A tyrosine on one helix stood out at this site, because loops from both antibody chains closed around it. It belonged to the target, the La-type RNA-binding domain of LHP1 from Cryptococcus neoformans, and the binder was an antibody Fv. All structures here were computed, and so was every verdict on whether a mutation strengthened, weakened or maintained binding; nothing was measured.

Target: VPNLDPLRFYVLGQVEYYFSMQNLAMDFFLRQQMDSEGWIDIAMIASFNRIKSLTPETSIVRECMILSNYLEVREDKVRLSGAESHRWVLP

Starting Fv: VH: EVQLVQSGAEVKKPGESLKISCKGSGYTFSSYFIGWVRQMPGKGLEWMGDIYIRISGAYYSEKFKVQVTISADKSISTAYLQWSSLKASDTAMYYCARTLGPEPYEFAYWGQGTLVTVSS VL: DIVMTQTPLSLSVTPGQPASISCRSSQSFEDIDGDISLHWYLQKPGQSPQLLIYEASNRFEGVPDRFSGSGSGTDFTLKISRVEAEDVGVYYCMQFYRPPRTFGQGTKVEIK

The predicted pose of the binder on its target:
């Protein structure tokens, strides 16, 4: 969505990186936070230092996640959309 | 290998329009930020703006946001920097650069530059 | 906007001797997961800038180990332990602690 303010512009890029294959293949900590259906607390993502340096507000992080086609948001949780939702869950 | 290949040098007159290009290869173009950096003759580097390719959204330096348009065509893996009306003060080298990873932080891969000369 | 101030603006070095370049920010950078969004670039004569050091202290791939970066808060340093002829050019720091990105004004390194 064009005309995002700078915080939302960069937060969107950062959150999509966390859920990218490039990151998830190496990020066992993030995968450990997933429940059996792939859900992670948005507050957990918002607490990451890279995100906090951009915004202290979890609500902004949530708004950016909703803008992403890769992500599915339900209440206070987030996961990868669609067929990828369970791919990175740890056994 | 990641490469950014820019369009060739331009010689223009004040008032003319111009669109220069930056073609990315060797990576998933849509996943990254591309920035544009100006270097006036004999001067340092100035950040002009970034584009997040996936959303085709751009964020501009205040200095440049009225002067240029940053855009992309994902189908040909190309980002653009565009002026509607060039001024002599736009004479400079223009670089595109991609971030190290999909995160928006450091530029790691740079195009070769496009020299734009605007003179009457 | 965060202003990055480099010193010296010009440096003339005998080959094989060390060199040190400083970059000072107008705002303190707090350590974020050990990541400090301060980066160093070299622009050799006639070439595009190239990344040397990212996040204050990490060498980019292919960068010789004679280059090192350090610093925190407002003060950041790039060191070259033994300057070689190929190290000639202009060195820039860049921050992305807070948008917008800003560069230092550059430090020209020459061999005498």
């Amino acid at each position: 969505v064009p005309n995002l303010d700078p915080l939302r512009f960069y937060v969107l890029g950062q959150v999509e990186y966390y859920f990218s294959m490039q990151n998830l293949a190496m990020d066992f900590f993030l995968r450990q936070q997933m429940d059996s259906e792939g859900w992670i607390d948005i507050a957990m993502i918002a607490s990451f230092n890279r995100i906090k340096s951009l915004t202290p507000e979890t609500s902004i992080v949530r708004e950016c996640m909703i803008l992403s086609n890769y992500l599915e948001v339900r209440e206070d949780k987030v996961r990868l959309s669609g067929a990828e939702s369970h791919r990175w869950v740890l056994p | 290998e990641v490469q950014l290949v820019q369009s060739g040098a331009e010689v223009k007159k004040p008032g003319e329009s111009l669109k220069i290009s930056c073609k990315g290869s060797g990576y998933t173009f849509s996943s990254y930020f591309i920035g544009w950096v100006r270097q006036m003759p004999g001067k340092g580097l100035e950040w002009m703006g970034d584009i997040y390719i996936r959303i085709s959204g751009a964020y501009y330096s205040e200095k440049f946001k009225v002067q240029v348009t940053i855009s992309a065509d994902k189908s040909i893996s190309t980002a653009y920097l565009q002026w509607s009306s060039l001024k002599a003060s736009d004479t400079a080298m223009y670089y595109c650069a991609r971030t190290l990873g999909p995160e928006p932080y450091e530029f790691a891969y740079w195009g070769q530059g496009t020299l734009v000369t605007v003179s009457s | 906007d965060i202003v990055m101030t480099q010193t010296p603006l010009s440096l003339s070095v005998t080959p094989g001797q060390p060199a040190s370049i400083s970059c000072r920010s107008s705002q303190s950078f707090e350590d974020i997961d050990g990541d400090i969004s301060l980066h160093w670039y070299l622009q050799k004569p006639g070439q595009s800038p190239q990344l040397l050091i990212y996040e204050a202290s990490n060498r980019f791939e292919g960068v010789p180990d004679r280059f090192s970066g350090s610093g925190s808060g407002t003060d950041f340093t790039l060191k070259i332990s033994r300057v070689e002829a190929e190290d000639v050019g202009v060195y820039y720091c860049m921050q992305f602690y807070r948008p917008p990105r800003t560069f230092g004004q550059g430090t020209k390194v020459e061999i005498k």

Numbering runs sequentially along each chain. Antibody residues are marked heavy or light, and unmarked ones are the target's.

At the start, that tyrosine, Y10, lay among heavy F33, Y59 and P104 and light F96 and P99, and it hydrogen-bonded to heavy D50. Heavy Y52 covered F9, L12 and G13 and joined heavy R54 in holding E16. Heavy CDR3 ran across Q14, Y17 and Q22, while light D35 and E55 formed salt bridges with R50.

## Mutant 1: heavy CDR2 and CDR3

Heavy Y52I, I55F, Y59W and P104K gave a far poorer predicted binder. The original side chains had covered the patch from P6 to G13, and heavy Y52 had hydrogen-bonded to E16, which isoleucine cannot do. The mutant could not be placed reliably on the target, and no single mutation could be blamed.

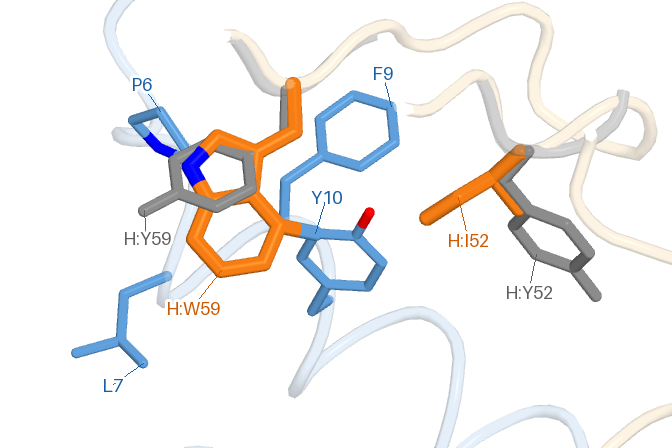
Heavy Y52I and Y59W near P6, F9 and Y10, with the old binder laid onto the new pose (old side chains gray, new orange, target blue). Dashes in these pictures mark polar contacts in a single prediction; the text goes by what most predictions agree on, which may be fewer bonds.

## Mutant 2: light CDR3

Light Y97F with R98K was predicted to be beneficial and became the template. Either ring at light 97 only grazed S53. The lysine gave up the arginine's hydrogen bond to the S53 backbone, and light D33 lost its bond to N49, so the contacts did not explain the gain.

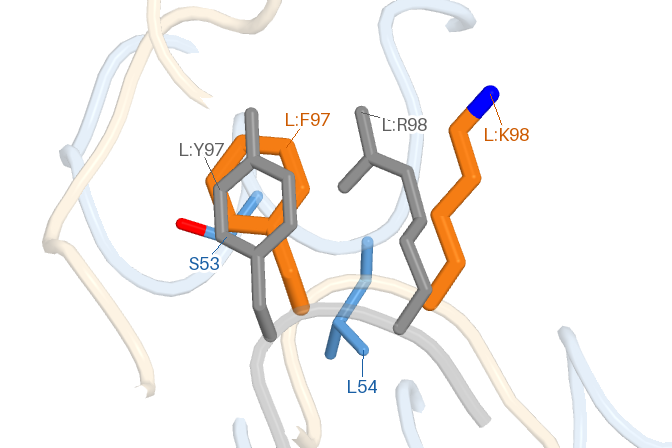
Light R98K and Y97F beside S53 and L54.

## Mutant 3: light 97

The reversion light F97Y was predicted to be neutral, so the phenylalanine stayed. Contact with S53 remained marginal with or without the hydroxyl. This pointed to light R98K as the likely source of the previous gain.

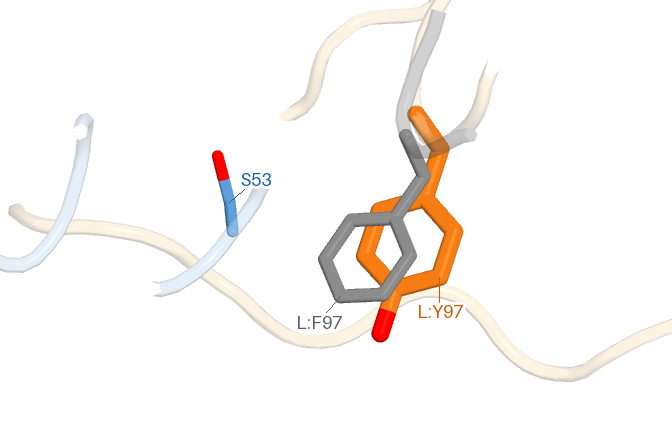
Light F97Y next to S53.

## Mutant 4: heavy 51 and 59

Heavy I51V and Y59W were predicted to be strongly deleterious, and no dependable complex emerged. Heavy I51 had made no steady contact, whereas heavy Y59 had rested against P6 and Y10. Tryptophan, also present in mutant 1, may have been too bulky there, though it was never tested alone.

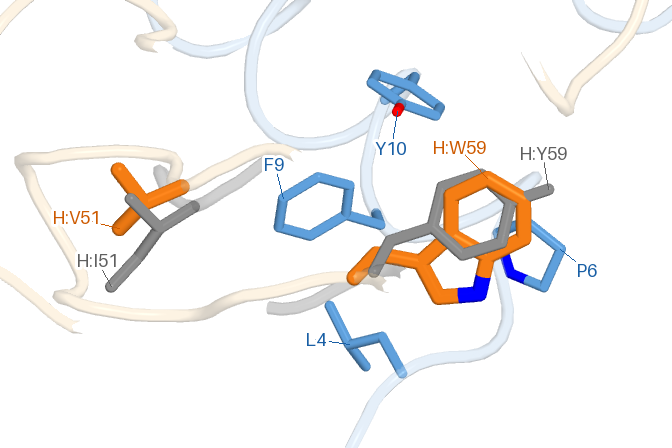
Heavy Y59W and I51V with P6, F9 and Y10.

## Mutant 5: hydrophobic heavy loops

Combining heavy Y52L, P102F, E103F and Y105I made a much poorer predicted binder, with an uncertain placement. In the template, heavy Y52 had bonded to E16, heavy E103 to Q14 and R50, and heavy Y105 to the R50 backbone. Hydrophobic replacements probably left these polar groups without partners.

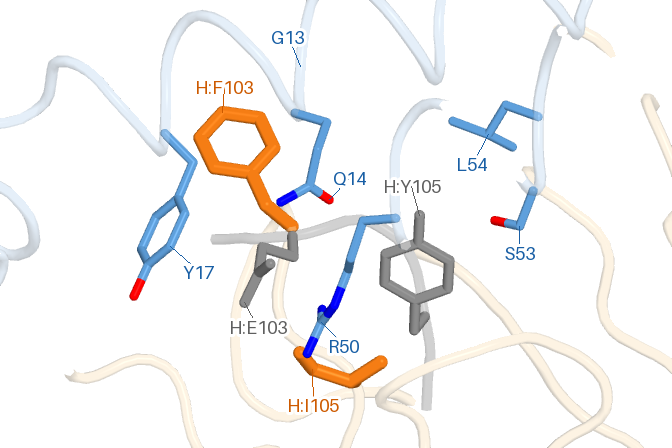
Heavy E103F and Y105I around Q14, Y17 and R50.

## Mutant 6: heavy 103 and light 33

Heavy E103F plus light D33R was predicted to be severely deleterious. Light D33 had only brushed N49, but heavy E103 had supplied a hydrogen bond to Q14 and a salt bridge to R50. Removing acids and adding a positive charge near R50 plausibly hurt, although the model was too uncertain to show how.

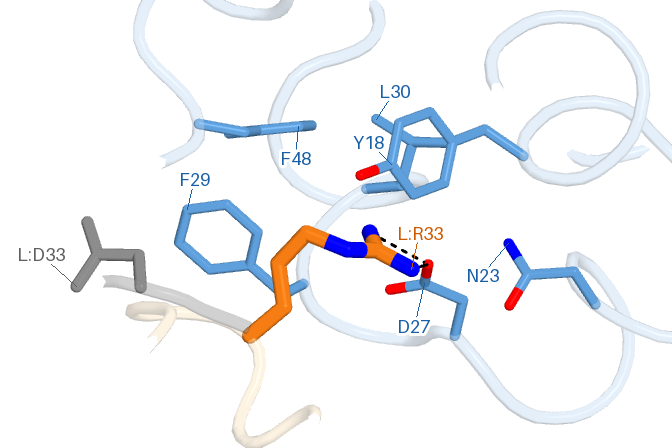
Light D33R near Y18, D27 and F48, with the old binder laid onto the new pose.

## Mutant 7: light 35 and 96

Light D35I and F96L yielded a poorer predicted binder. The isoleucine lay against N49, R50 and S53 but could not keep the salt bridge to R50. The leucine still touched Y10, while heavy D50 stopped packing there. Losing either the charge or the ring may have outweighed new hydrogen bonds elsewhere.

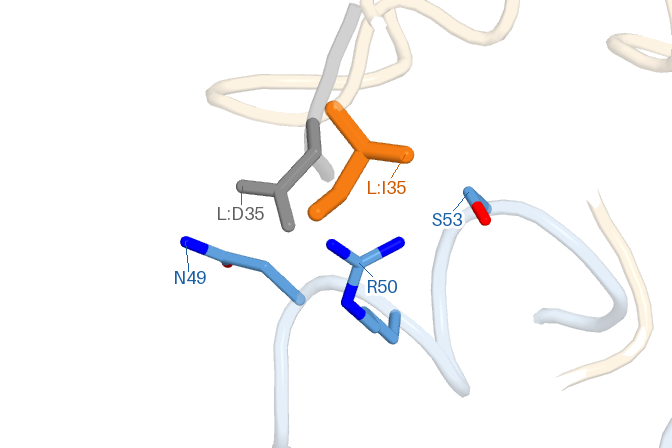
Light D35I against N49, R50 and S53.

## Mutant 8: loops of both chains

Heavy P102H and E103W with light I32Q and R101L were predicted to be highly deleterious, leaving no trustworthy binding mode. Heavy P102 had sat against Y17 and Q22, light I32 against S53, and light R101 at the edge of Y10. As in mutants 5 and 6, losing heavy E103 was a suspect, but it was not isolated.

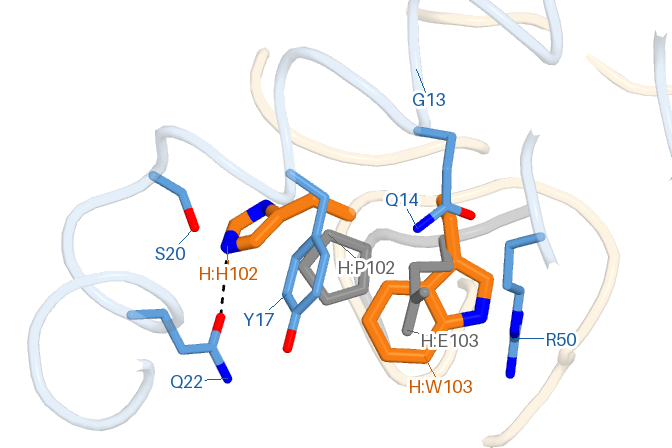
Heavy E103W and P102H near Q14, Y17, Q22 and R50.

## Mutant 9: heavy 55

Heavy I55A alone produced a better predicted binder, which became the template. Alanine kept the contact with F9 and gave up L12, while heavy Y59 gained one with L7. The smaller side chain may have let the loop settle differently against the helix.

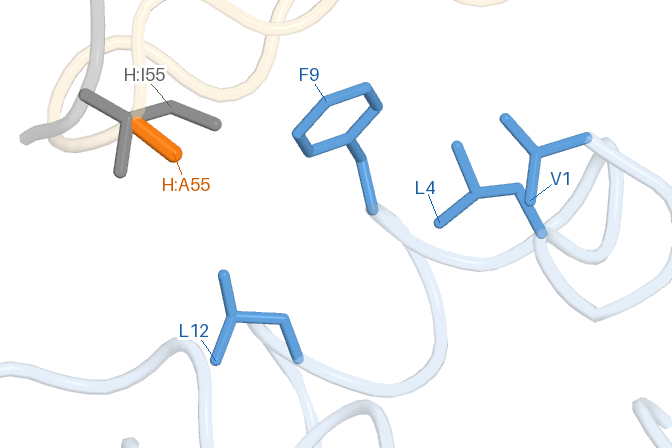
Heavy I55A beside F9 and L12.

## Mutant 10: heavy loops and light CDR1

Heavy A55I and Y105N with light E30D and I32D were predicted to be deleterious. Light D32 gained a salt bridge to K52, and light D30 made no steady contact. The isoleucine met V1 instead of F9, the asparagine lost the tyrosine's bond to Q14, and heavy R54 lost its salt bridge to E16. Those losses seemingly exceeded the gain.

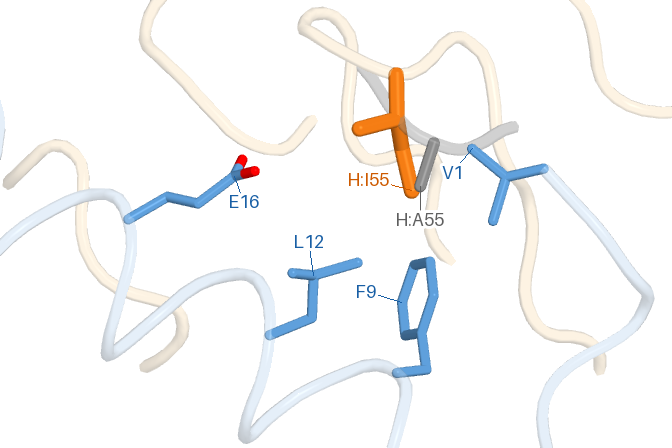
Heavy A55I among V1, F9, L12 and E16.

## Mutant 11: heavy 105 and light 33

With heavy Y105S and light D33K, the Fv was a poorer predicted binder. The lysine reached Y18 and F48 and paired with D27. The serine, however, lost hold of Q14 and R50, and heavy E103 also lost its bond to Q14, perhaps too high a price for the new salt bridge.

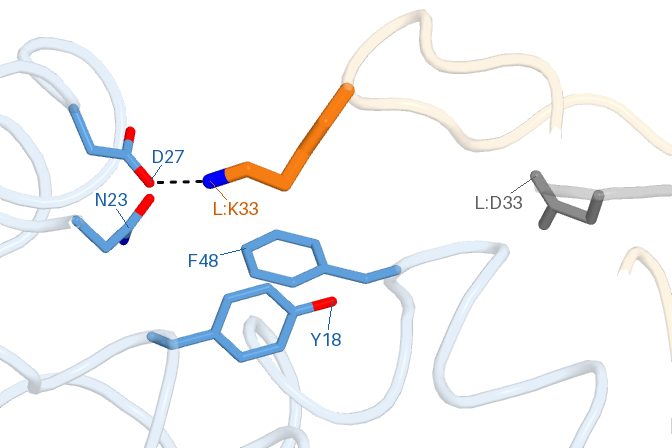
Light D33K with Y18, D27 and F48, the old binder laid onto the new pose.

## Mutant 12: heavy 101 and 102

The pair heavy G101R and P102E was predicted to be strongly deleterious. Locally, little looked amiss: the arginine grazed Y17, and the glutamate kept Y17 and Q22 while bonding to S20. The cost may have arisen in heavy CDR2, where heavy R54 lost its salt bridge to E16 and heavy Y52 left L12.

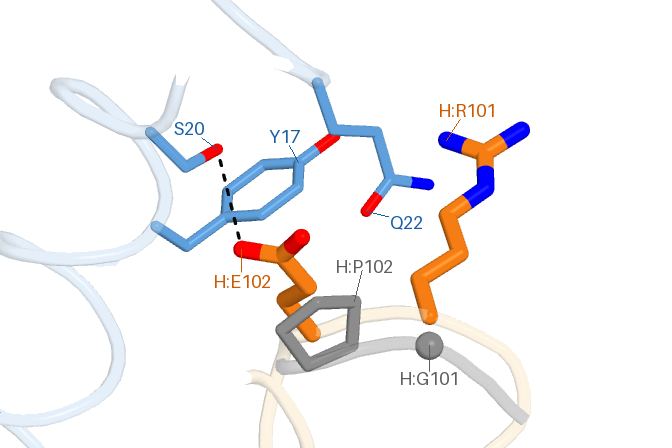
Heavy P102E and G101R facing Y17, S20 and Q22.

## Mutant 13: heavy 102 and 105

Heavy P102E with Y105N was predicted to be neutral and was not kept. The asparagine lost Q14 and scarcely reached R50, but Q22 gained hydrogen bonds from heavy Y32 and the heavy E102 backbone. The two effects may have cancelled.

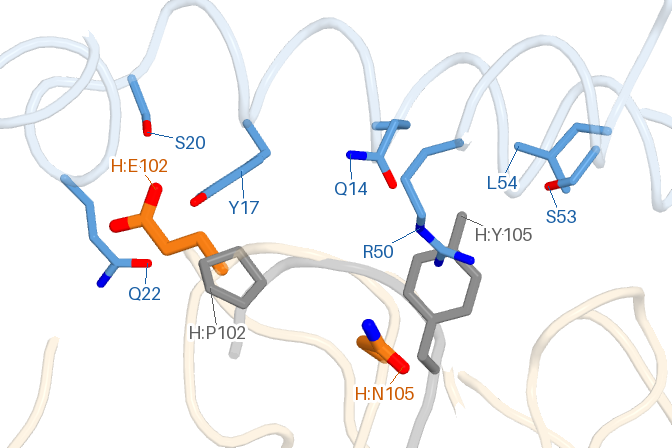
Heavy P102E and Y105N near Q14, Q22 and R50.

## Mutant 14: heavy 57 and 59

Heavy G57N and Y59V resulted in a far poorer predicted binder that could not be positioned with confidence. The glycine had skimmed F9, and the tyrosine had spanned P6, L7 and Y10. Valine was probably too short to replace that ring, though losing glycine could also have strained the loop.

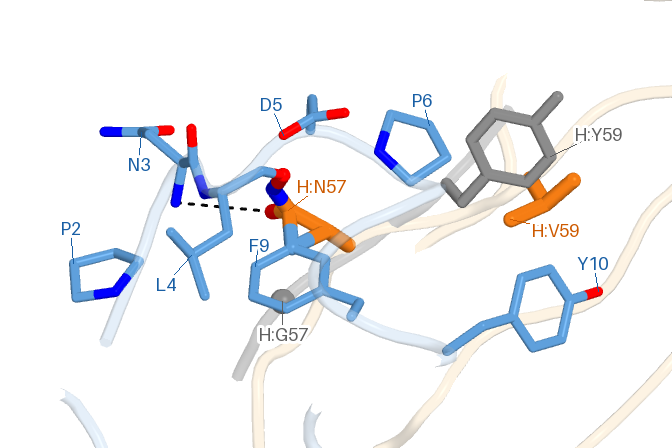
Heavy G57N and Y59V by P6, F9 and Y10.

## Mutant 15: heavy CDR3 and both CDR1 loops

Heavy S30T, G101R and P102E with light I32D were predicted to be neutral, leaving the template unchanged. Heavy R101 made only glancing contacts, while the backbones of heavy E102 and A55 bonded to Q22 and V1, respectively. Neither heavy T30 nor light D32 steadily touched the target, so the contrast with mutant 12 had no direct explanation.

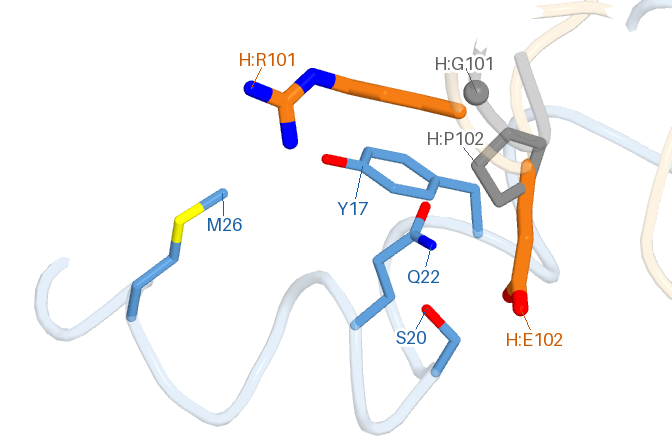
Heavy P102E and G101R with Y17, Q22 and M26.

## Mutant 16: heavy loops and light 30

Heavy A55I, P102E and Y105N with light E30D gave a slightly better predicted binder, and all were carried into the template. The restored isoleucine met L12 and the Q22 hydrogen bonds of mutant 13 returned, although light D35 lost its salt bridge to R50. Light D30 stayed clear of the target. Given mutant 9, the preferred size at heavy 55 may have depended on its surroundings.

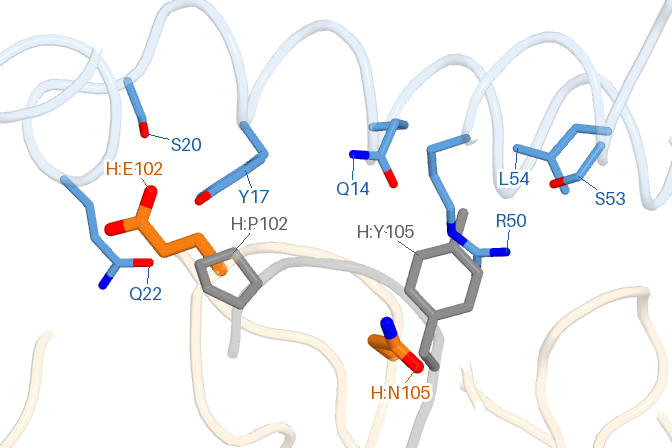
Heavy P102E and Y105N alongside Q14, Y17, Q22 and R50.

## Mutant 17: heavy 30 and 101

Adding heavy S30T and G101R was predicted to be beneficial, and this mutant became the template. The threonine made no steady contact, but the arginine lay against Y17, where glycine had only grazed Q22. Arginine's flat, charged end suits an aromatic ring, so it may have helped here. It was not isolated, however, and mutants 12 and 15 had carried it without benefit.

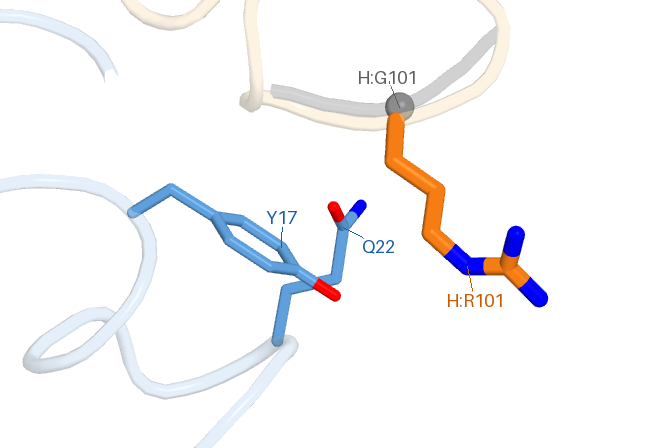
Heavy G101R beside Y17 and Q22.

## Mutant 18: heavy 101 and light 32

Heavy R101N and light I32T were predicted to be neutral and were not adopted. The asparagine leaned on Q22 instead of Y17, and light 32 still just brushed N49. Heavy E102 lost its bond to S20 while heavy E103 regained a salt bridge to R50, possibly an even trade.

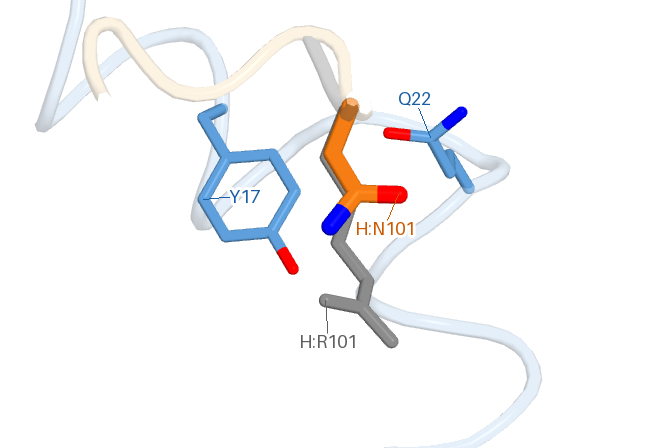
Heavy R101N with Y17 and Q22.

## The resulting design

Mutant 17 was the best overall, a far better predicted binder than the start, with a confidently modelled interface. It carried heavy S30T, G101R, P102E and Y105N and light E30D, Y97F and R98K.

Final Fv: VH: EVQLVQSGAEVKKPGESLKISCKGSGYTFTSYFIGWVRQMPGKGLEWMGDIYIRISGAYYSEKFKVQVTISADKSISTAYLQWSSLKASDTAMYYCARTLREEPNEFAYWGQGTLVTVSS VL: DIVMTQTPLSLSVTPGQPASISCRSSQSFDDIDGDISLHWYLQKPGQSPQLLIYEASNRFEGVPDRFSGSGSGTDFTLKISRVEAEDVGVYYCMQFFKPPRTFGQGTKVEIK

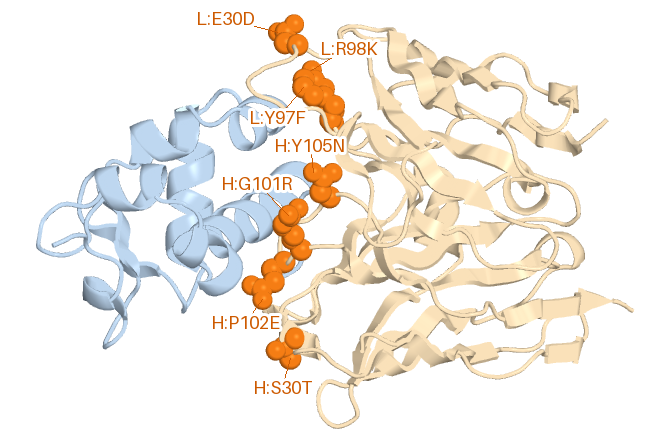
The final complex, with the target pale blue, the binder pale orange and side chains that differ from the start as orange spheres.

The predictions favored keeping Y10 enclosed by aromatic rings and prolines (heavy F33, Y59 and P104, light F96 and P99), with heavy D50 as its hydrogen-bond partner. Further along the helix they favored polar partners: heavy Y52 and R54 for E16, and heavy E103 for Q14. In the final background, heavy E102 suited S20 and Q22, and heavy R101 covered Y17, though a mutant with asparagine there did about as well. Lysine seemed preferable to arginine at light 98, for no visible reason, and heavy 55 accepted alanine or isoleucine.

The predictions argued against replacing heavy Y52, Y59 or E103. Every such mutant fared far worse, although each carried other mutations too. Mutants with a positive charge at light 33 or a hydrophobic residue at light 35 also lost ground, so the favored design kept acidic side chains facing N49 and R50.